Any binder for this site on a DUF1801 domain-containing protein from unclassified Devosia faces a chemical trade-off. Greasy side chains lie among charged ones, across helices and loops. Covering nonpolar surface releases water, but burying a polar group is costly unless it finds a new partner.

Target sequence: MSAASNVKLLSGDNPQIPKGVGNAPVASYIAAVPGWKHGIVRAVDELVVSTIPGVKKAVKWNTPLYGLDGSTWFLSMHCFKTYVRLTFFNGTELDPLPEKSSKVPGVRYHDIGEAQGIDTDRLTAWIKQAVLLPGESCEKDHDGEARPGRCQRADRHAYRKPWRLARRNPRPHPGLDQASRSGRRRRVEMG

The starting binder is a nanobody: EVQLVESGGGLVRAGGSLRLSCAASLRSSTLVIRIMGWFRQDPGKEREFVAAIFMLSGSTSYPDSVKGRFTISKDNARNAVYLQMNNLKPEDTAVYYCAVSAVDLNTGGVPDYWGQGTQVTVSS

In silico complex, binder last:
């Protein structure tokens, strides 16, 4: 596969990658990032995978996303003109605090410029903390636009059960379903 | 890989209080507890979510039916959670189950574990 052929670059040389789940769309994103940002996005992806080998990945709104369950996310990355931005969706709970604030409650950014190396110890520590915090859904905002760092938290009034075990399938089998599910299975399909 | 020990159930009059405890024993060095909490179930009904706490941040969640009356708290050193149940009503009568979701840092898996349940009975 010629991964970089025909991939359009958007503002900041951020690749336009069709929405997709799994490793492949993220690999396509990384392969299409030009110049000095390529090494950074590749190294971030490698570090996330080495820290959490079973991490789930997707690309939504031209942005790689990392999470535990394939439907909520703890980290994203996006290319801007002069930096690669890492978004920690529950970043206000991390120690030390990622350096950039956001108008979106809970969100913090870590921006990596051309002259910077990746602080692997710091990033590893952040990833290990982030997976122990609530994951976030990336939903379009009310005007239909979604971007990295602009992924809104799920509407809290519509989602009162942030714990996967608390979210019931529309048609669960009474008594057979809850206690005996073994917690496997099943659930990414849930909603 | 996680063993849950529940205690604190019993019989109490309406308006009274009980405190449930749940302690988790981990047998894996790569398993980290992410969320602990409580569910309850009446015979013949679906299991109902009661309370959850994220062990790292302390963020909590409750359904409207218990909000303001029940409080979940944690002790990270003991991998334990407590459910303080105040102003109890007959409709709070149920078997209460401790539950845990963990992250296996070696595999990225997110396994779940359940306790055996403890009976809470609220008399009129």

Numbering runs sequentially along each chain, without an antibody scheme, and CDR1 to CDR3 are the nanobody's binding loops. All structures and outcomes here are computed estimates of the interface, untested by experiment. Each candidate is built on, and compared with, the working design, the best so far.

## Positions 34 and 54

Problem: What happens when the binder takes R34N in CDR1 and F54Y in CDR2?

Solution: The pair is predicted to diminish binding. Arg34 hydrogen-bonds to the target's backbone at Val131 and Leu133, whereas the shorter asparagine bonds to that of Leu132. Phe54 rests against target Leu133 and Pro134, but tyrosine only grazes Tyr159. The binder moves, and neither swap can be blamed alone.

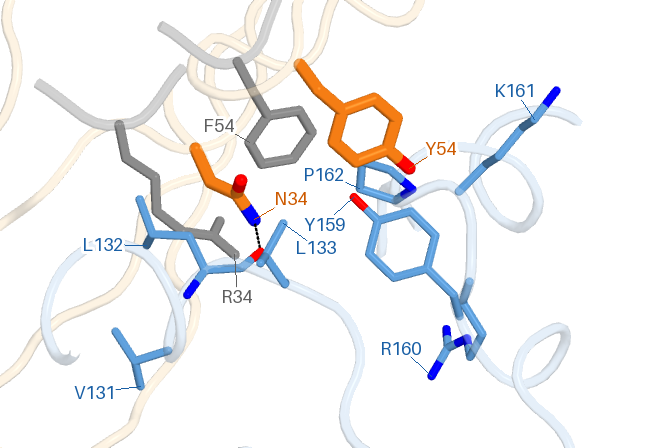
R34N and F54Y near target Val131, Leu132, Leu133 and Tyr159, with old side chains gray, new ones orange and target residues blue. Dashes in these pictures mark polar contacts in a single prediction; some don't hold up in repeat predictions, and the text doesn't count them.

## An amide at 56

Problem: How does L56N, a CDR2 swap of similar size but greater polarity, fare?

Solution: It is computed to be unfavorable. Leu56 lies against the target's Gln129, Leu132 and Leu133, and with asparagine no reliable pose emerges. An amide probably makes a poor partner for two leucines.

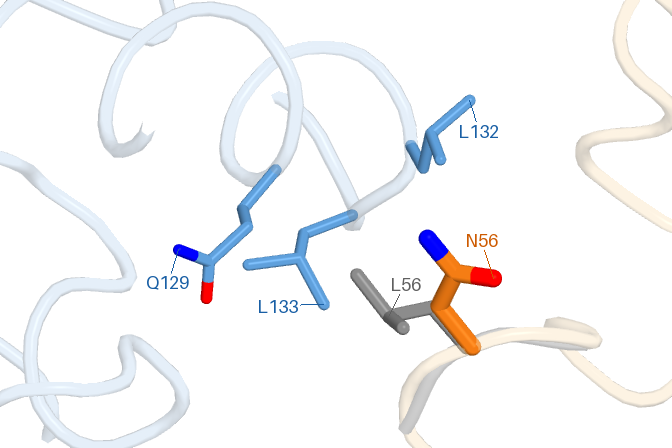
L56N laid onto the earlier pose, beside target Gln129, Leu132 and Leu133.

## A hydroxyl at 56

Problem: What about a smaller polar residue, through L56S?

Solution: This swap is predicted to destabilize the complex. Again the binder's placement is uncertain, so no new contacts can be described. Serine presumably lacks the hydrocarbon to replace leucine, which stays.

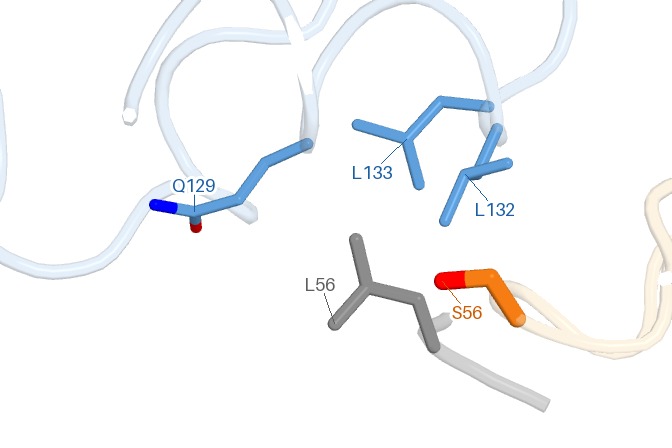
L56S with target Gln129, Leu132 and Leu133.

## Serine at 35

Problem: What does I35S do in the binder's CDR1?

Solution: It is predicted to boost binding, and this candidate becomes the working design. Isoleucine presses against the target's Trp163, while serine scarcely reaches it and the binder repositions. Lost contact does not explain a gain, though the branched isoleucine may hinder a better fit.

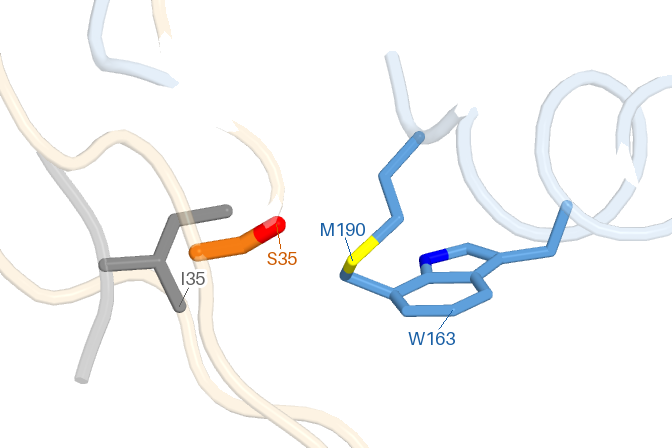
I35S with target Trp163 and Met190.

## Tyrosine at 105

Problem: How does the complex respond to L105Y in CDR3?

Solution: The swap is computed to be favorable and is carried forward. Leucine only brushes the target around Ile52 and Val131. Tyrosine settles against Ile52, Lys128 and Val131 and hydrogen-bonds to the Lys128 backbone. A broad ring with a polar tip seems to suit this spot, even though binder Thr107 loses its backbone bond to target Gly54.

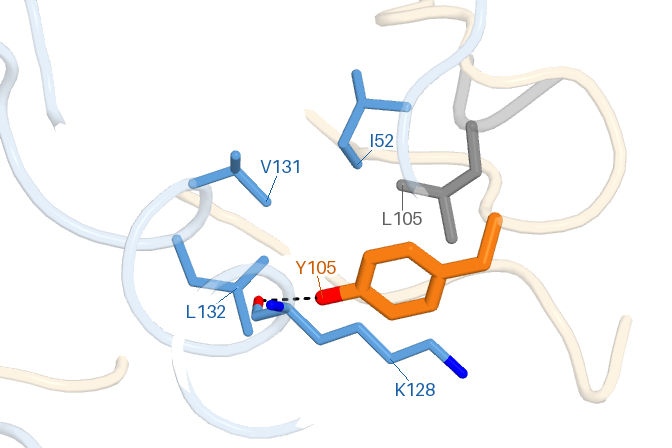
L105Y among target Ile52, Lys128, Val131 and Leu132.

## Positions 105 and 108

Problem: What follows from combining Y105P and G108D in CDR3?

Solution: Together they are predicted to diminish binding sharply. Proline forfeits the tyrosine's packing and hydrogen bond, merely skimming target Thr51 and Pro53. Aspartate forms a salt bridge with target Lys56, where glycine makes only faint contacts nearby. Both swaps restrict the backbone and could distort the loop, so their effects cannot be separated.

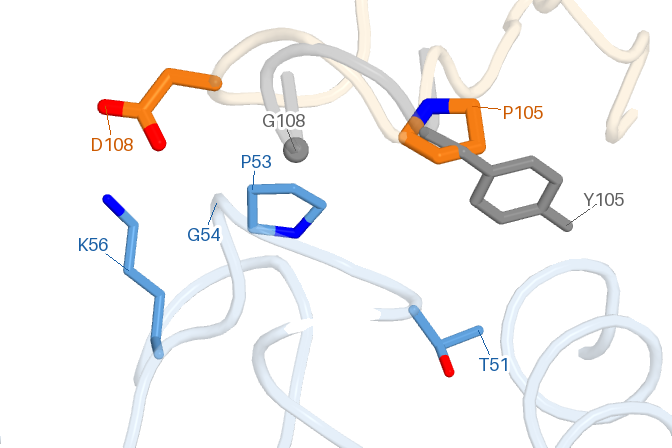
Y105P and G108D near target Thr51, Pro53, Gly54 and Lys56, with the old binder laid onto the new pose.

## Leucine at 54

Problem: With F54L, how does a branched hydrocarbon compare with a ring in CDR2?

Solution: The change is computed to be strongly unfavorable. In the working design, Phe54 contacts target Leu133, Pro134 and Tyr159, while leucine keeps only a glancing touch on Pro134. Aromatic faces stack well against proline, so shape probably matters here as well as greasiness.

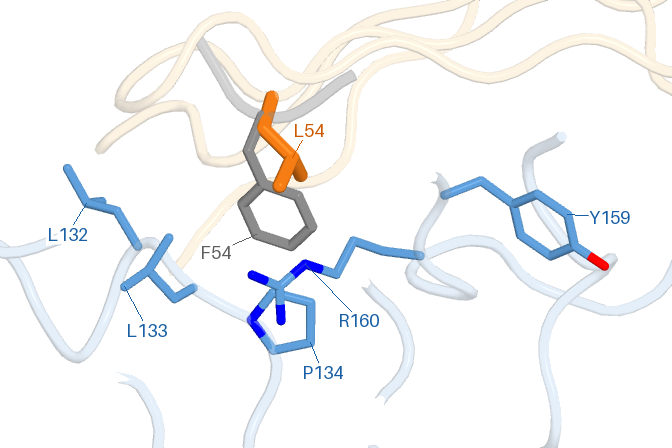
F54L with target Leu133, Pro134 and Tyr159.

## Positions 34 and 35

Problem: What results from the neighboring CDR1 swaps R34G and S35E?

Solution: They are predicted to destabilize the complex severely, and no trustworthy pose is found. Glycine has no side chain to replace Arg34's two bonds to the target backbone or its packing against Leu68 and Leu132. Glutamate introduces a charge where serine grazes target Trp163. Either could be responsible.

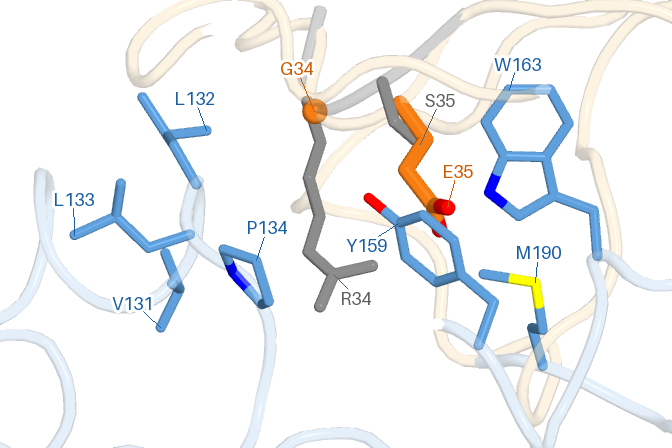
R34G and S35E laid onto the earlier pose, near target Val131, Leu132, Leu133 and Trp163.

## Proline at 110

Problem: What does V110P, another CDR3 swap, bring?

Solution: Proline here is predicted to diminish binding. Valine nestles against the target's Leu68, a contact that nearly disappears as the binder shifts. Although proline is also nonpolar, its ring curls back onto the backbone and may reach less well.

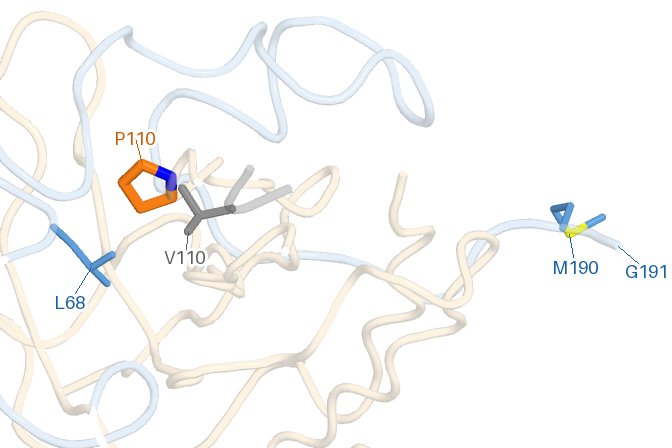
V110P with target Leu68, Met190 and Gly191.

## Isoleucine at 37

Problem: What is the effect of adding a side chain in CDR1 through G37I?

Solution: The addition is computed to be unfavorable. Glycine hardly meets target Trp163, whereas isoleucine packs against Leu165, and binder Arg47 gains a bond to the target's Arg168 backbone. However, binder Phe54 parts from target Tyr159. The contacts give no clear explanation, but the extra bulk may nudge the binder into a poorer position.

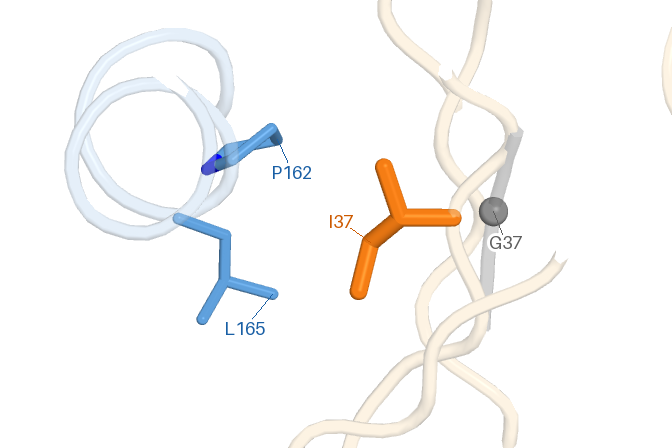
G37I near target Pro162 and Leu165, with the old binder laid onto the new pose.

## Positions 56 and 59

Problem: How do L56S and S59F behave together in CDR2?

Solution: A large loss follows: the pair is predicted to destabilize the complex markedly. Ser56 retains only traces of leucine's contact with target Leu132 and Leu133. Phe59 leans on target Pro134 and Arg153, where serine has little contact. The ring evidently fails to compensate, although its own effect is not isolated.

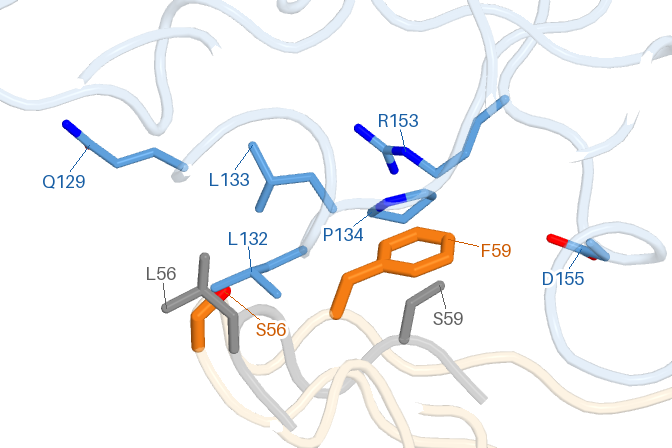
L56S and S59F with target Gln129, Leu132, Leu133, Pro134 and Arg153.

## Methionine at 35

Problem: What happens when S35M puts a long, flexible side chain into CDR1?

Solution: The swap is computed to be roughly neutral, so serine stays. Methionine lies against target Pro162 and Trp163, far more contact than serine makes, with no net benefit. Size alone therefore seems unlikely to explain the earlier gain from removing isoleucine.

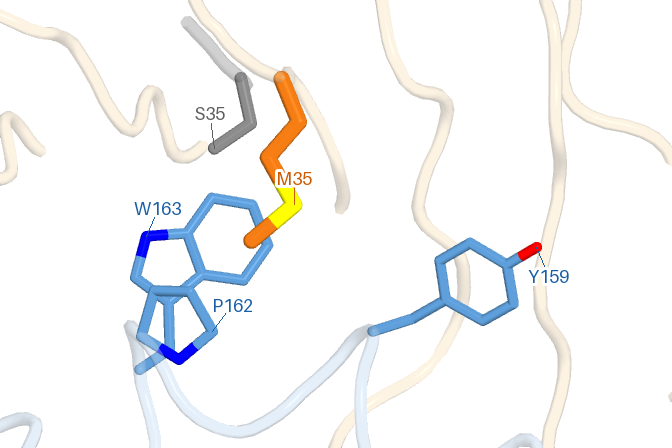
S35M with target Tyr159, Pro162 and Trp163.

## Methionine at 54

Problem: How does the same flexible residue perform in CDR2, through F54M?

Solution: It is predicted to diminish binding. Methionine preserves the contacts with target Leu133 and Pro134 and trades Tyr159 for Trp163. That may be why it costs less than leucine, yet a floppy chain probably cannot match a rigid, flat ring.

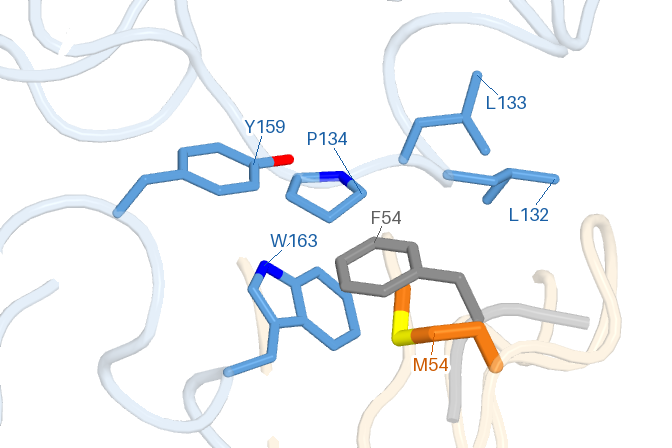
F54M with target Leu133, Pro134, Tyr159 and Trp163.

## Leucine at 34

Problem: What does R34L do on its own in CDR1?

Solution: This single swap is computed to be highly unfavorable. Leucine still meets target Leu132, but loses Leu68 and both bonds to the backbone of Val131 and Leu133. Binder Phe54 and Ser57 also shed contacts. Arginine likely anchors the pose by donating hydrogen bonds to carbonyls at the end of a target helix, which leucine's side chain cannot do.

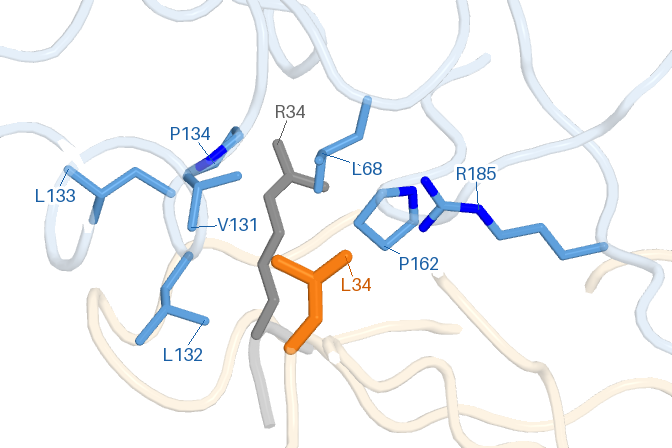
R34L with target Leu68, Val131, Leu132 and Leu133.

## Positions 59 and 101

Problem: What comes of pairing S59Q in CDR2 with S101K in CDR3?

Solution: The pair is predicted to stabilize the complex, and both swaps enter the working design. Glutamine packs against target Pro134, which serine only brushes. Lysine gives up Ser101's contact with target Trp163 and finds no lasting partner, while binder Phe54 leaves target Tyr159. Glutamine's longer reach may help, but neither swap is tested alone.

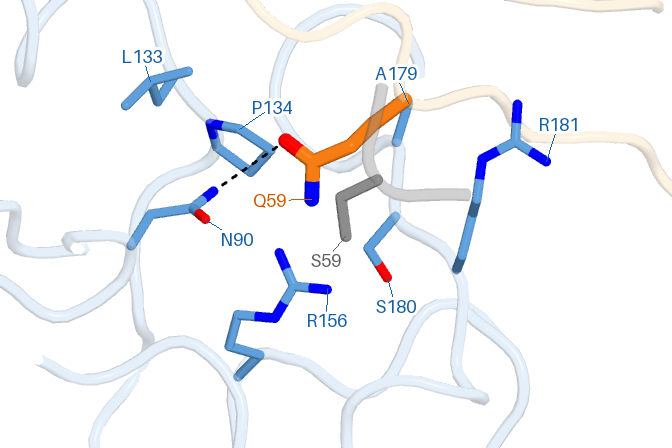
S59Q with target Asn90, Leu133 and Pro134.

## Alanine at 35

Problem: What changes when S35A removes a hydroxyl from CDR1?

Solution: Predicted binding is essentially unchanged, and serine is retained. Ser35 now has no persistent target contact, and alanine only grazes Trp163. Elsewhere the binder gains contacts with target Pro162 and Trp163, while its Trp114 lets go of target Leu165. The hydroxyl appears dispensable.

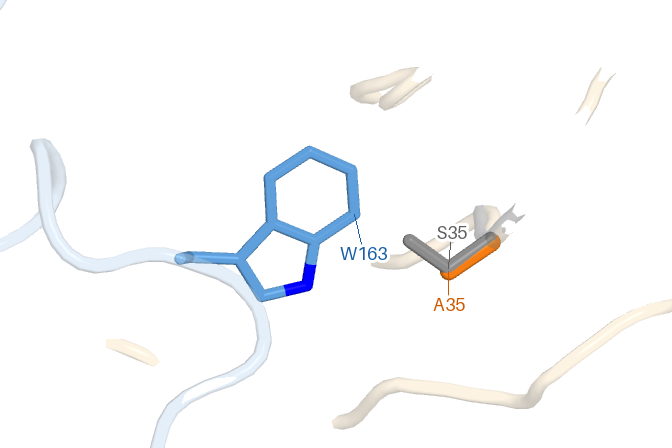
S35A beside target Trp163, with the old binder laid onto the new pose.

## Positions 54 and 56

Problem: How do two larger CDR2 residues, introduced by F54W and L56R, fare?

Solution: The combination is computed to be unfavorable. Tryptophan keeps phenylalanine's target partners, Leu133 and Pro134, and adds Leu132 and Met190. Arginine hydrogen-bonds to target Gln129 and the Glu93 backbone, but loses leucine's contact with Leu132. Contacts alone do not account for the decline. Crowding or the cost of burying a charge might.

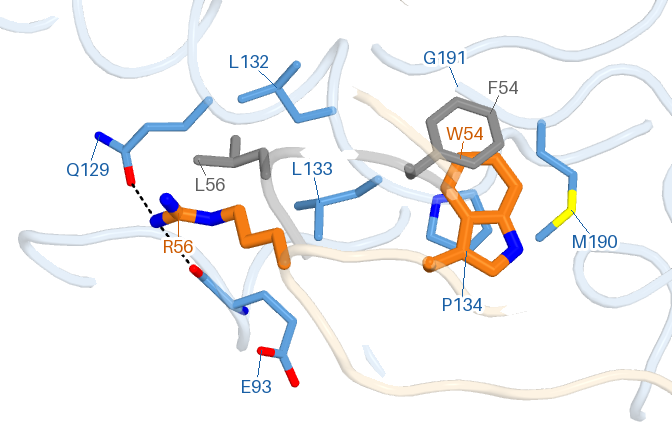
F54W and L56R with target Glu93, Gln129, Leu132, Leu133, Pro134 and Met190.

## Serine at 56 in a new setting

Problem: What does L56S alone do in the current working design?

Solution: The swap is predicted to diminish binding. This time a pose is available, showing serine out of contact with target Gln129 and hardly reaching Leu132 and Leu133. Binder Lys101 picks up target Trp163, apparently too little to offset the lost nonpolar packing.

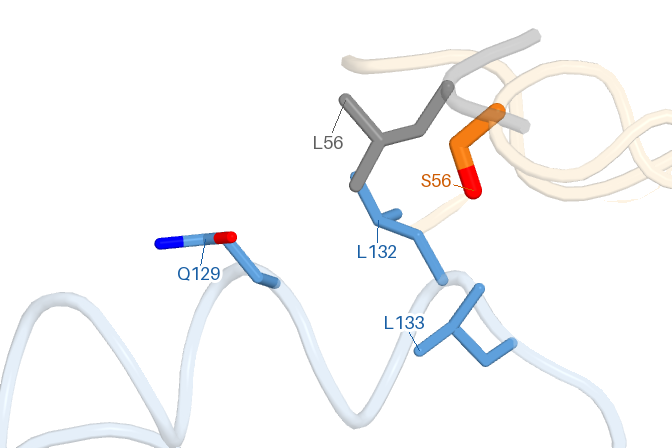
L56S beside target Gln129, Leu132 and Leu133.

## What this target wants

The best design overall carries I35S, S59Q, S101K and L105Y. It is computed to be far more favorable than the start, with a confidently modelled interface.

Final sequence: EVQLVESGGGLVRAGGSLRLSCAASLRSSTLVIRSMGWFRQDPGKEREFVAAIFMLSGQTSYPDSVKGRFTISKDNARNAVYLQMNNLKPEDTAVYYCAVKAVDYNTGGVPDYWGQGTQVTVSS

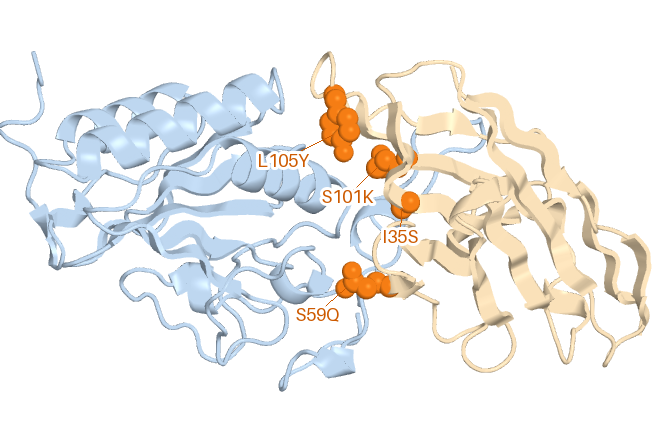
The final complex, with the target pale blue, the binder pale orange and side chains that differ from the start as orange spheres.

The predictions favor a binder gathered around the target's stretch from Lys128 to Pro134. They call for arginine at binder position 34 to bond with the backbone, phenylalanine at 54 to cover Leu133 and Pro134, and leucine at 56 to meet Gln129, Leu132 and Leu133. Tyrosine at 105 supplies both packing and a bond to the target's Lys128 backbone, and valine at 110 covers target Leu68.

Binder framework residues Phe39, Phe49 and Trp114 cover a second patch around target Trp163 and Leu165, although no swap tests them. Position 35 accepts serine, alanine or methionine about equally, with isoleucine less favored. Gln59 and Lys101 are supported only as a pair.

The predictions argue against small polar residues at 56, leucine or methionine at 54, losing the arginine at 34, isoleucine at 37 and proline at 110. Extra contacts alone are no guarantee of better predicted binding, especially when they come at the expense of these central residues.